A protein surface built mostly from loops, with acidic and neutral polar groups scattered among nonpolar ones, poses a chemical problem: covering a polar group strips away its water, and a binder must repay that cost with well-placed hydrogen bonds and close packing. Here the surface belongs to isomaltosyltransferase (ctsY) from Sporosarcina globispora, and the binder is an antibody Fv. All structures and binding changes below are computed by a model, and none is measured.

Target: VEYEAEFGVQSGVSTNTNHAGYTGTGFVDGFETLGDNVAFDVSVKAAGTYTMKVRYSSGAGNGSRAIYVNNTKVTDLALPQTTSWDTWGTATFSVSLSTGLNTVKVSYDGTSSLGINFDNIAIV

Starting design: VH: QVQLQESGPGLVKPSETLSLTCTVSGFSITSYVVHWVRQAPGKGLEWLGVIMNMGNTDYNTPFTSRLTISVDTSKNQFSLKLSSVTAADTAVYYCARQYGGYSYGPFDYWGQGTLVTVSS VL: EIVLTQSPDFQSVTPKEKVTITCRASQSIGSDLHWYQQKPDQSPKLLIKRASQSISGIPSRFSGSGSGTDFTLTINSLEAEDAATYYCHQSFSWPLTFGQGTKLEIK

Backbone model:
Amino acid sequence: VEYEAEFGVQSGVSTNTNHAGYTGTGFVDGFETLGDNVAFDVSVKAAGTYTMKVRYSSGAGNGSRAIYVNNTKVTDLALPQTTSWDTWGTATFSVSLSTGLNTVKVSYDGTSSLGINFDNIAIV
Amino acid sequence: QVQLQESGPGLVKPSETLSLTCTVSGFSITSYVVHWVRQAPGKGLEWLGVIMNMGNTDYNTPFTSRLTISVDTSKNQFSLKLSSVTAADTAVYYCARQYGGYSYGPFDYWGQGTLVTVSS
Amino acid sequence: EIVLTQSPDFQSVTPKEKVTITCRASQSIGSDLHWYQQKPDQSPKLLIKRASQSISGIPSRFSGSGSGTDFTLTINSLEAEDAATYYCHQSFSWPLTFGQGTKLEIK
């Protein structure tokens, strides 16, 4: 199931369209202040380990974003440099989710990295 | 405190290579990108190019054959070389830091600028 | 290449007056338009980012508005120190470009 970043709950960030190749109607940029984030309500039928895929662009260099599940930080996800800002990468990691509703956040929380363009997440 | 400072020779002869250095402090050069901008006397601002954290560059179209931008992370320095200069390259040259959080963004800190005169 | 056209090129202004400067883009650039002030013999200084967002340390009399193709910088109650040249700048797409500038002088 894919969750578009521009339709997540945005705090301190905004939707932009100035690069090609995004899914949906745009992507999110503007992670500039600690705590800026996009949140998603992710519902699963069974507690367990799921694969999370983050589609992003990081044309200026290697980046990172903190991932929170239910207000607990679960990782600092590496987002390796993409060949350009019009090229999109996918970062993948394992995430533990509880039965039912989980709040998943992609957040800027203290790692000073270049801006990244955030397109979507997928839970598989 | 964020600082950028340009340096280099103020006079360059036609057909030679203009070479400038931008020394930076107060921010991580692996976390921010730096651009070069110039301004001919009495004229407006002209974007020259940018270097990304991993060394890849983008140059404004008129300069693709003559411009080289590089970085020396051990010295906190960015360099600009412009080959085959003419009087039209006489300008104040600035380095400027791109505001973080965006792919392309405004320039939140600028160096003082250095005047380079191309004279025969 | 995106062309930014400012208006006016030059304006002689009286302190305490409201001043507006416009910037028109040759295509839609969303909100990726920024404003700089440049005083004689100085480097540019960022005044407004993203069309309307304030910059810390910049007097509140400076504000910006607009989106798409038409943008405005407003100086409410001009001060003598605001005599300078003002530039708009787009960061929507490469190559990055600036407007031609608007020079404000004090009457």
């Amino acid at each position: 199931v894919e969750y578009e970043a521009e339709f997540g709950v945005q705090s301190g960030v905004s939707t932009n369209t100035n690069h090609a190749g995004y899914t949906g109607t745009g992507f999110v940029d503007g992670f500039e202040t600690l705590g800026d984030n996009v949140a998603f309500d992710v519902s699963v039928k069974a507690a367990g380990t799921y694969t999370m895929k983050v589609r992003y662009s990081s044309g200026a260099g290697n980046g990172s974003r903190a991932i929170y599940v239910n207000n607990t930080k679960v990782t600092d996800l590496a987002l390796p440099q993409t060949t350009s800002w019009d090229t999109w990468g996918t970062a993948t990691f394992s995430v533990s989710l509880s039965t039912g509703l989980n709040t998943v956040k992609v957040s800027y929380d203290g790692t000073s990295s270049l801006g990244i363009n955030f397109d979507n997440i997928a839970i598989v | 405190q964020v600082q950028l400072q340009e340096s280099g020779p103020g006079l360059v002869k036609p057909s030679e290579t203009l070479s400038l250095t931008c020394t930076v402090s107060g921010f991580s050069i692996t976390s921010y990108v730096v651009h070069w901008v110039r301004q001919a006397p009495g004229k407006g601002l002209e974007w020259l190019g940018v270097i990304m954290n991993m060394g890849n560059t983008d140059y404004n179209t008129p300069f693709t054959s003559r411009l080289t931008i590089s970085v020396d992370t051990s010295k906190n320095q960015f360099s600009l070389k412009l080959s085959s200069v003419t009087a039209a390259d006489t300008a104040v040259y600035y380095c400027a830091r791109q505001y973080g959080g965006y792919s392309y963004g405004p320039f939140d800190y600028w160096g003082q600028g250095t005047l380079v005169t191309v004279s025969s | 290449e995106i062309v930014l056209t400012q208006s006016p090129d030059f304006q002689s202004v009286t302190p305490k007056e409201k001043v507006t400067i416009t910037c028109r883009a040759s295509q839609s650039i969303g909100s990726d338009l920024h404003w700089y002030q440049q005083k004689p013999d100085q480097s540019p200084k960022l005044l407004i980012k993203r069309a309307s967002q304030s910059i810390s340390g910049i007097p509140s009399r400076f504000s910006g508005s607009g989106s798409g193709t038409d943008f405005t910088l407003t100086i409410n109650s001009l001060e003598a120190e605001d005599a300078a040249t003002y530039y708009c700048h787009q960061s929507f797409s490469w190559p990055l470009t600036f407007g031609q500038g608007t020079k404000l002088e004090i009457k």

Binder residues are marked VH or VL, and numbering is sequential along each chain. Each design is made from and compared with the working design, the best so far, which at first is the starting sequence.

Do VH S31→W and VH Y102→H leave affinity intact?

Prediction: No, computed affinity drops sharply. VH S31 only grazes target S113 and L114, whereas VH Y102 lies against target D29, G30 and E32 and hydrogen-bonds to E32. With both replaced, the model finds no reliable pose. Losing the tyrosine's reach is a plausible cause, but the bulky tryptophan may share the blame.

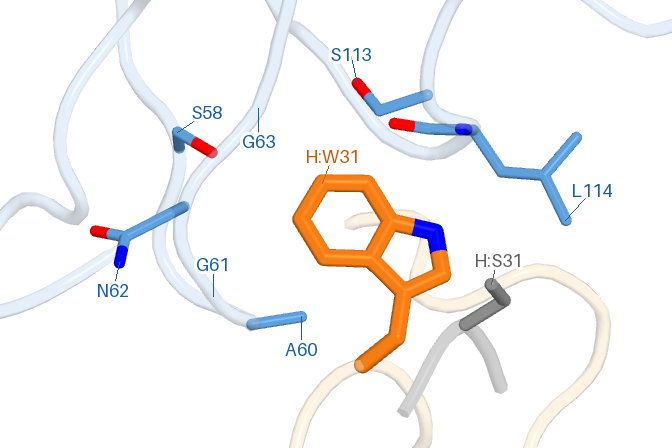
VH S31→W near target A60, S113 and L114, with the old side chain gray, the new one orange and target residues blue. Dashes in these pictures mark polar contacts in a single prediction; the description keeps to bonds found in a majority of the models.

Does a design with VH Y99→E and VH Y104→M bind better or worse than the working design?

Prediction: Much worse, by the model's estimate. VH Y99 packs against and hydrogen-bonds to target E32, while VH Y104 brushes target H19 and W85. The altered binder cannot be placed with confidence. A carboxylate facing target E32 would probably be repelled, although that replacement is not tested alone.

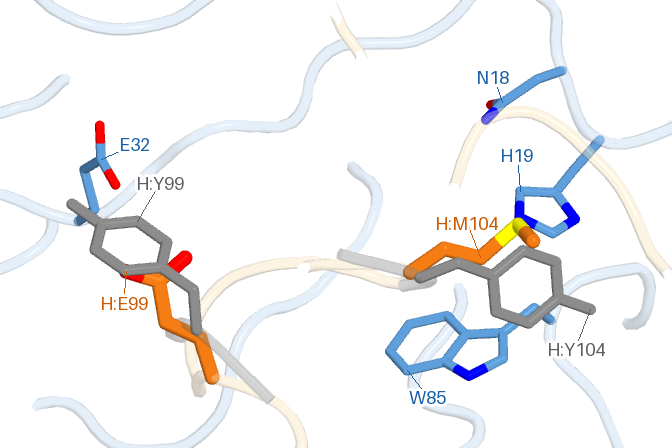
VH Y99→E and VH Y104→M with target H19, E32 and W85.

Assume VH M52→W and VH Y99→W are introduced. Is binding predicted to drop?

Prediction: No, it is predicted to rise, and this becomes the working design. VH M52 rests on target A60, and the broader tryptophan also reaches target W85. VH W99 keeps the packing and hydrogen bond with target E32, as suits another aromatic donor. Elsewhere, VL D32 and VL R50 gain hydrogen bonds to target N16 and S14, respectively. The added aromatic contact may help, but neither replacement can be credited separately.

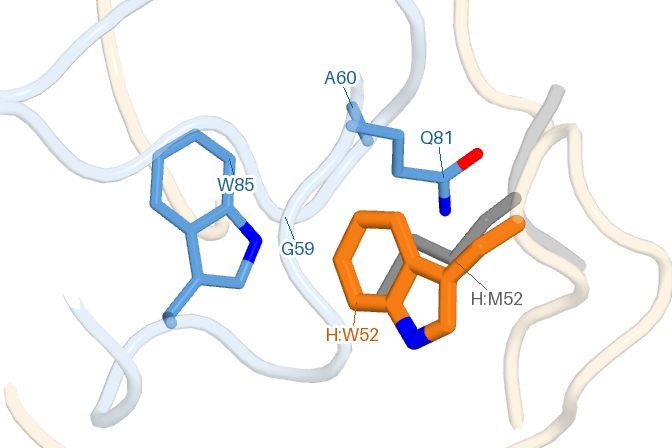
VH M52→W with target A60, Q81 and W85.

Is affinity intact after VH W99→P and VH G101→K?

Prediction: No, modelled affinity falls steeply. Proline, which has no donor, gives up the tryptophan's hold on target E32. Lysine trades glycine's backbone bond to target G30 for packing on target E32 and a bond to its backbone. Despite new contacts nearby, VH Y102 leaves target D29 and G30, and VH W52 leaves target W85, suggesting an unfavorable reshaping of CDR-H3.

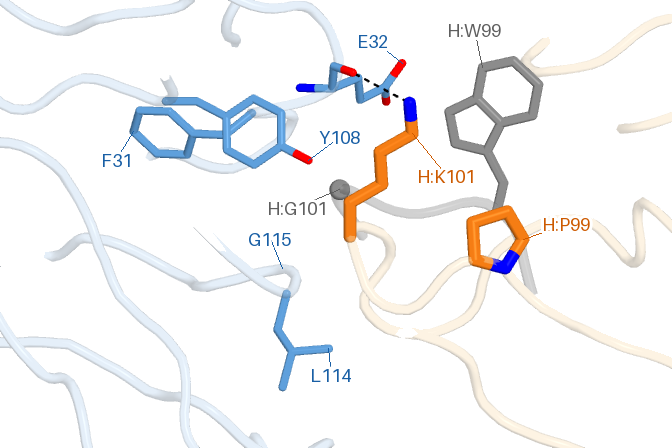
VH W99→P and VH G101→K with target F31, E32 and G115.

Would VH V33→K bind better or worse than the working design?

Prediction: Far worse; predicted binding drops. This CDR-H1 valine makes only glancing contact with target A60, yet lysine leaves no dependable pose. The contacts do not explain so large a loss.

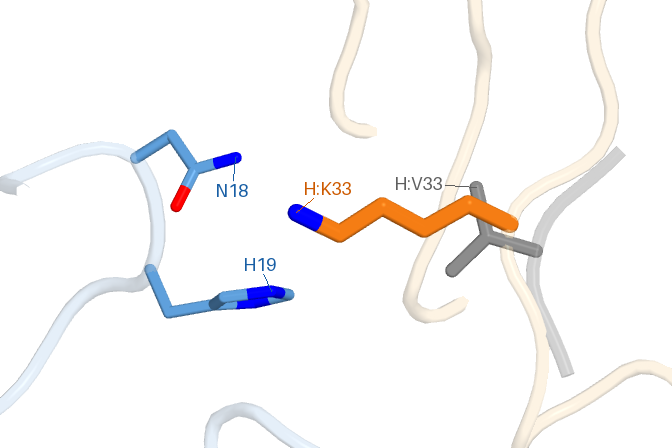
VH V33→K near target N18 and H19, with the old binder laid onto the new pose.

Suppose VH V33→W and VL F92→H are made together. Is binding expected to drop?

Prediction: Yes, it is expected to drop heavily. VL F92 packs against target N18 and bonds to it through the backbone, and VH V33 skims target A60. The new residues have no trustworthy placement. Since both larger residues at VH 33 accompany large losses, space there may be tight, though the histidine could contribute.

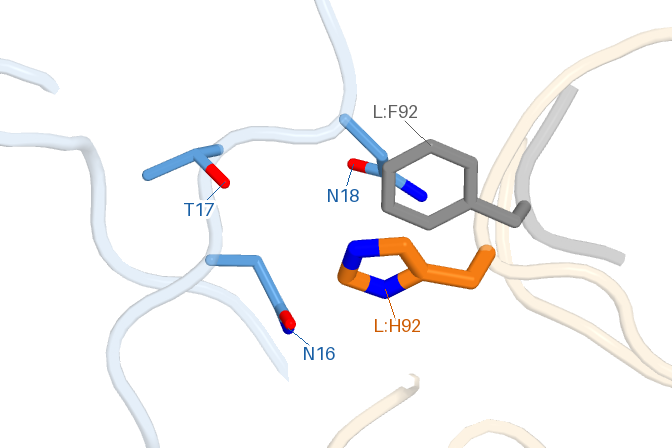
VL F92→H with target N16, T17 and N18.

Does VL F92→S leave affinity intact?

Prediction: Yes, computed affinity is about the same, and the working design stands. Serine loses the ring's packing on target N18 but retains the backbone hydrogen bond, which needs no particular side chain. The phenyl ring therefore seems dispensable.

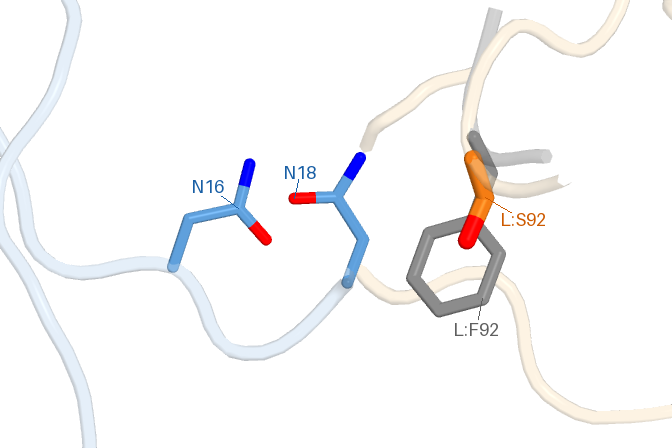
VL F92→S with target N16 and N18.

You are deciding whether to order a design with VL F92→Y and VL W94→R. Does it bind better or worse than the working design?

Prediction: Better; modelled binding improves, and both replacements carry forward. Tyrosine preserves the packing and backbone bond with target N18, and neither residue at VL 94 touches the target consistently. The gains appear on the other chain, where VH Y32 packs against target S113 and VH G101 bonds to its backbone. Local contacts leave the improvement unexplained.

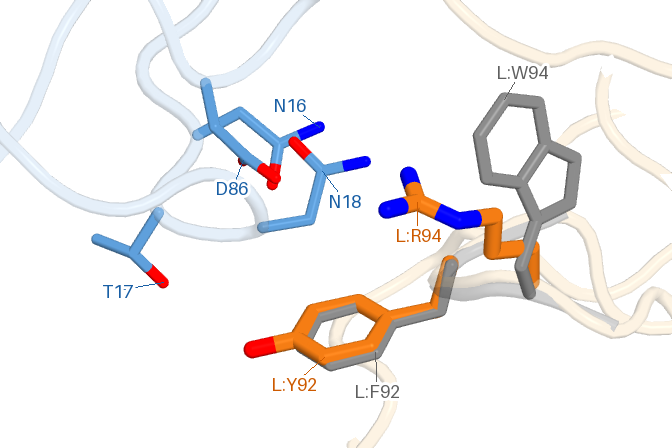
VL F92→Y and VL W94→R with target T17, N18 and D86.

Assume VH G100→N is introduced. Is binding predicted to drop?

Prediction: No, it is predicted to stay level, so glycine remains. Glycine scarcely meets target E32 and S113, while asparagine packs against S113 and bonds to its backbone. VH S31 also gains a bond to that serine, but VH Y32 and VH G101 lose their contacts with it, so the changes may cancel.

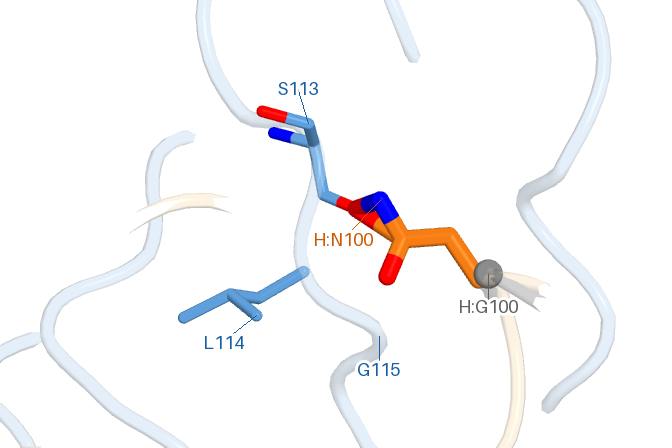
VH G100→N with target S113, L114 and G115.

Does VH G101→Q preserve affinity?

Prediction: Yes, modelled affinity is roughly unchanged, and the replacement is not kept. Glycine's backbone bonds to target G30 and S113 give way to bonds with target Y108 and the backbone of target F31 and E32, plus packing on target E32 and L114. Meanwhile target E32 loses its hydrogen bond from VH W99 and its salt bridge with VL K49, which plausibly offsets the gains.

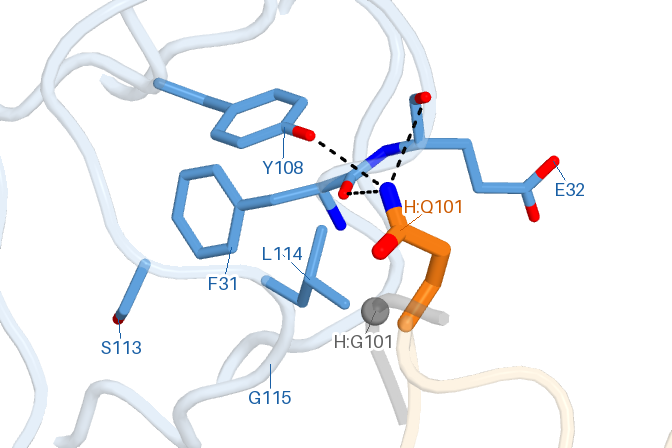
VH G101→Q with target F31, E32, Y108 and L114.

Does VH G100→W bind better or worse than the working design?

Prediction: Neither; computed binding is about the same, and glycine stays. The indole spreads over target E32, Y108, S113 and L114, far beyond glycine's reach, and hydrogen-bonds to Y108. Contacts elsewhere are both gained and lost. Covering more surface does not guarantee a better prediction.

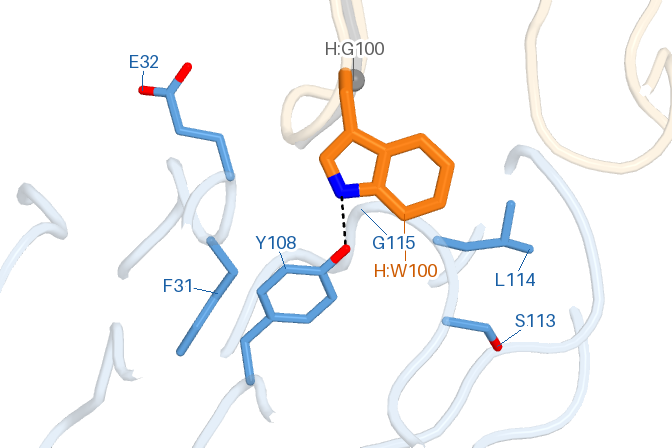
VH G100→W with target E32, Y108, S113 and L114.

Suppose VH G100→Y is introduced. Is binding expected to drop?

Prediction: No, it is expected to rise, and tyrosine joins the working design. Where glycine offers little, the ring packs against target E32, Y108 and L114, with hydrogen bonds to Y108 and the L114 backbone. VL Y92 also gains a bond to target T17. Tryptophan produces much of this but lacks the bond to target L114, so the advantage may lie in a hydroxyl that can both donate and accept.

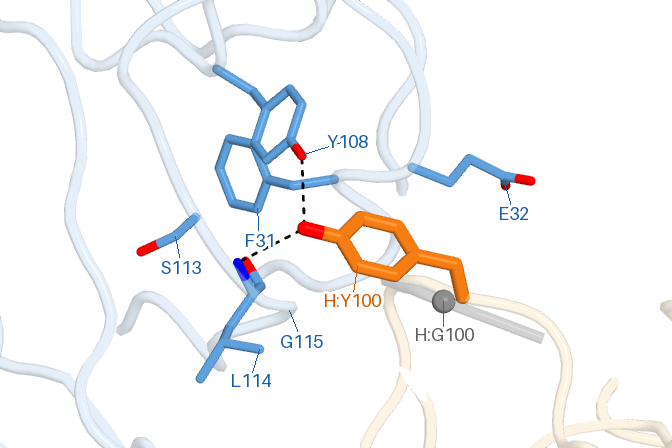
VH G100→Y with target E32, Y108 and L114.

Do VH T30→S and VL D32→N leave affinity intact?

Prediction: No, predicted affinity drops greatly. Serine loses threonine's faint contact with target L114, while asparagine keeps aspartate's hydrogen bond to target N16. The pose shifts, however: VH W99 gains packing, but VH W52 parts from target A60 and W85, and VH N53 loses a backbone bond to A60. Why such conservative replacements move the binder is unclear.

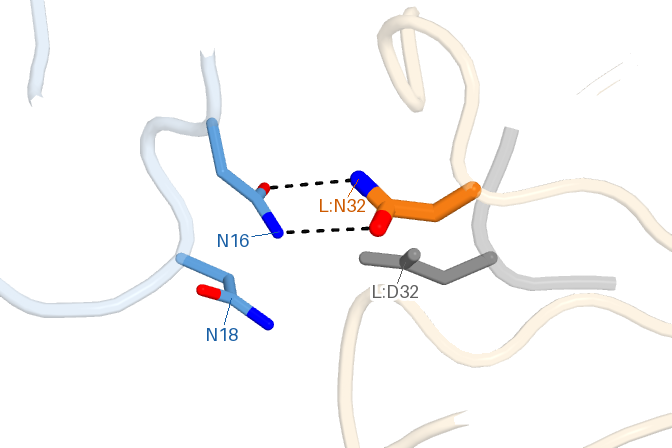
VL D32→N with target N16 and N18.

Would VL D32→E bind better or worse than the working design?

Prediction: Much worse; modelled binding drops. The CDR-L1 aspartate hydrogen-bonds to target N16, and with glutamate the model settles on no convincing pose. Charge is conserved, so the extra methylene probably spoils a close fit.

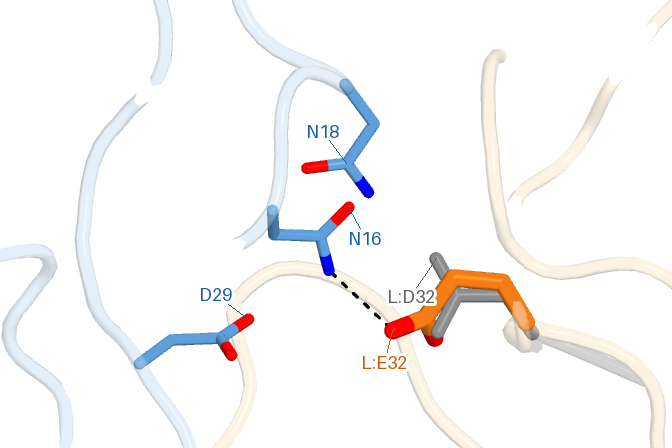
VL D32→E with target N16, N18 and D29.

Assume VH M54→T and VH S103→I are introduced. Is binding predicted to drop?

Prediction: Yes, it is predicted to drop sharply. VH M54 leans on target Q81, while VH S103 nestles against target H19 and W85 and hydrogen-bonds to H19. Afterward the pose is too uncertain to read. Isoleucine removes a hydroxyl and adds branched bulk beside those rings, a plausible cause that this pairing cannot isolate.

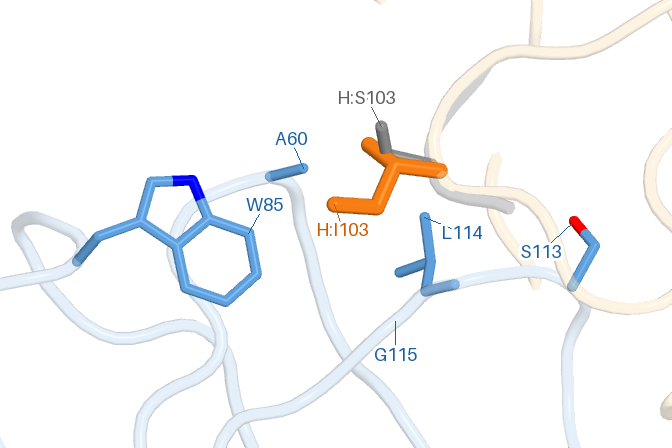
VH S103→I near target A60, W85 and L114, with the old binder laid onto the new pose.

Is affinity unchanged by VH N53→T and VH M54→S?

Prediction: No, computed affinity increases, and both are kept. Threonine gives up asparagine's packing on target A60 but retains the bonds to its backbone. Serine exchanges methionine's packing on target Q81 for hydrogen bonds to Q81 and the target A60 backbone. Small hydroxyl residues may let CDR-H2 sit closer to this loop, though the credit belongs to the pair.

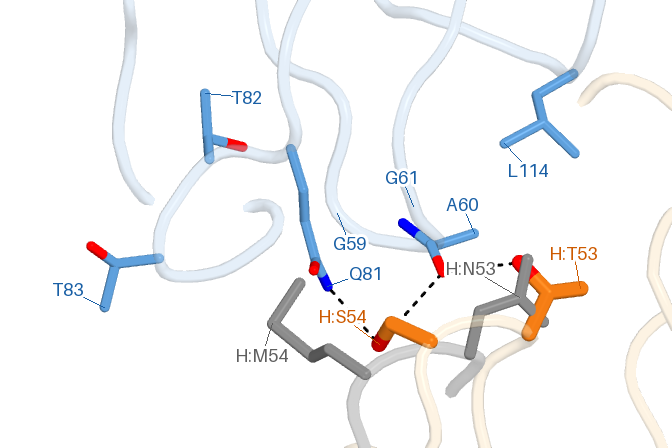
VH N53→T and VH M54→S with target A60, G61 and Q81.

This design is the best overall, with a confidently modelled interface and far better predicted binding than the start. It carries VH M52→W, N53→T, M54→S, Y99→W and G100→Y, together with VL F92→Y and W94→R.

Final design: VH: QVQLQESGPGLVKPSETLSLTCTVSGFSITSYVVHWVRQAPGKGLEWLGVIWTSGNTDYNTPFTSRLTISVDTSKNQFSLKLSSVTAADTAVYYCARQWYGYSYGPFDYWGQGTLVTVSS VL: EIVLTQSPDFQSVTPKEKVTITCRASQSIGSDLHWYQQKPDQSPKLLIKRASQSISGIPSRFSGSGSGTDFTLTINSLEAEDAATYYCHQSYSRPLTFGQGTKLEIK

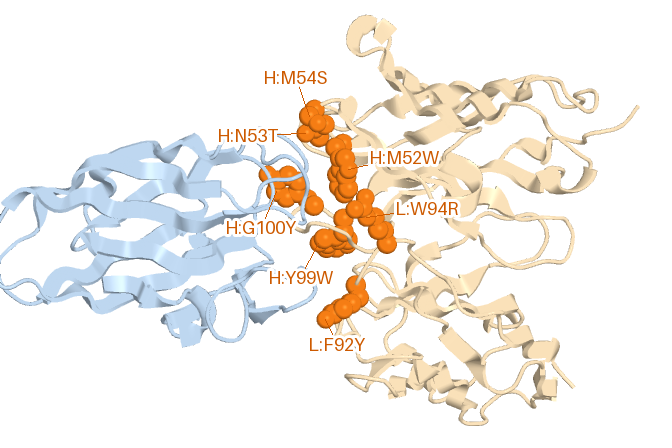
The final complex, with the target pale blue, the binder pale orange and side chains that differ from the start as orange spheres.

The predictions favor an aromatic, hydrogen-bonding CDR-H3. VH W99 and VH Y102 bond to target E32, and VH Y100 reaches target Y108 and L114, while the small VH S103 fits against target H19 and W85. In CDR-H2 they favor a broad ring at VH 52 against target A60 and W85, followed by small hydroxyl residues at VH 53 and 54 that engage the target A60 backbone and Q81. On the light chain they favor aspartate at VL 32 facing target N16. VL 92 is more forgiving, though tyrosine there engages target T17 and N18, and VL R94 forms a salt bridge with target D86 in the final model.

They argue against larger residues at VH 33 and a longer acid at VL 32. On the weaker evidence of paired replacements, they also discourage glutamate or proline at VH 99, histidine at VH 102, isoleucine at VH 103 and asparagine at VL 32.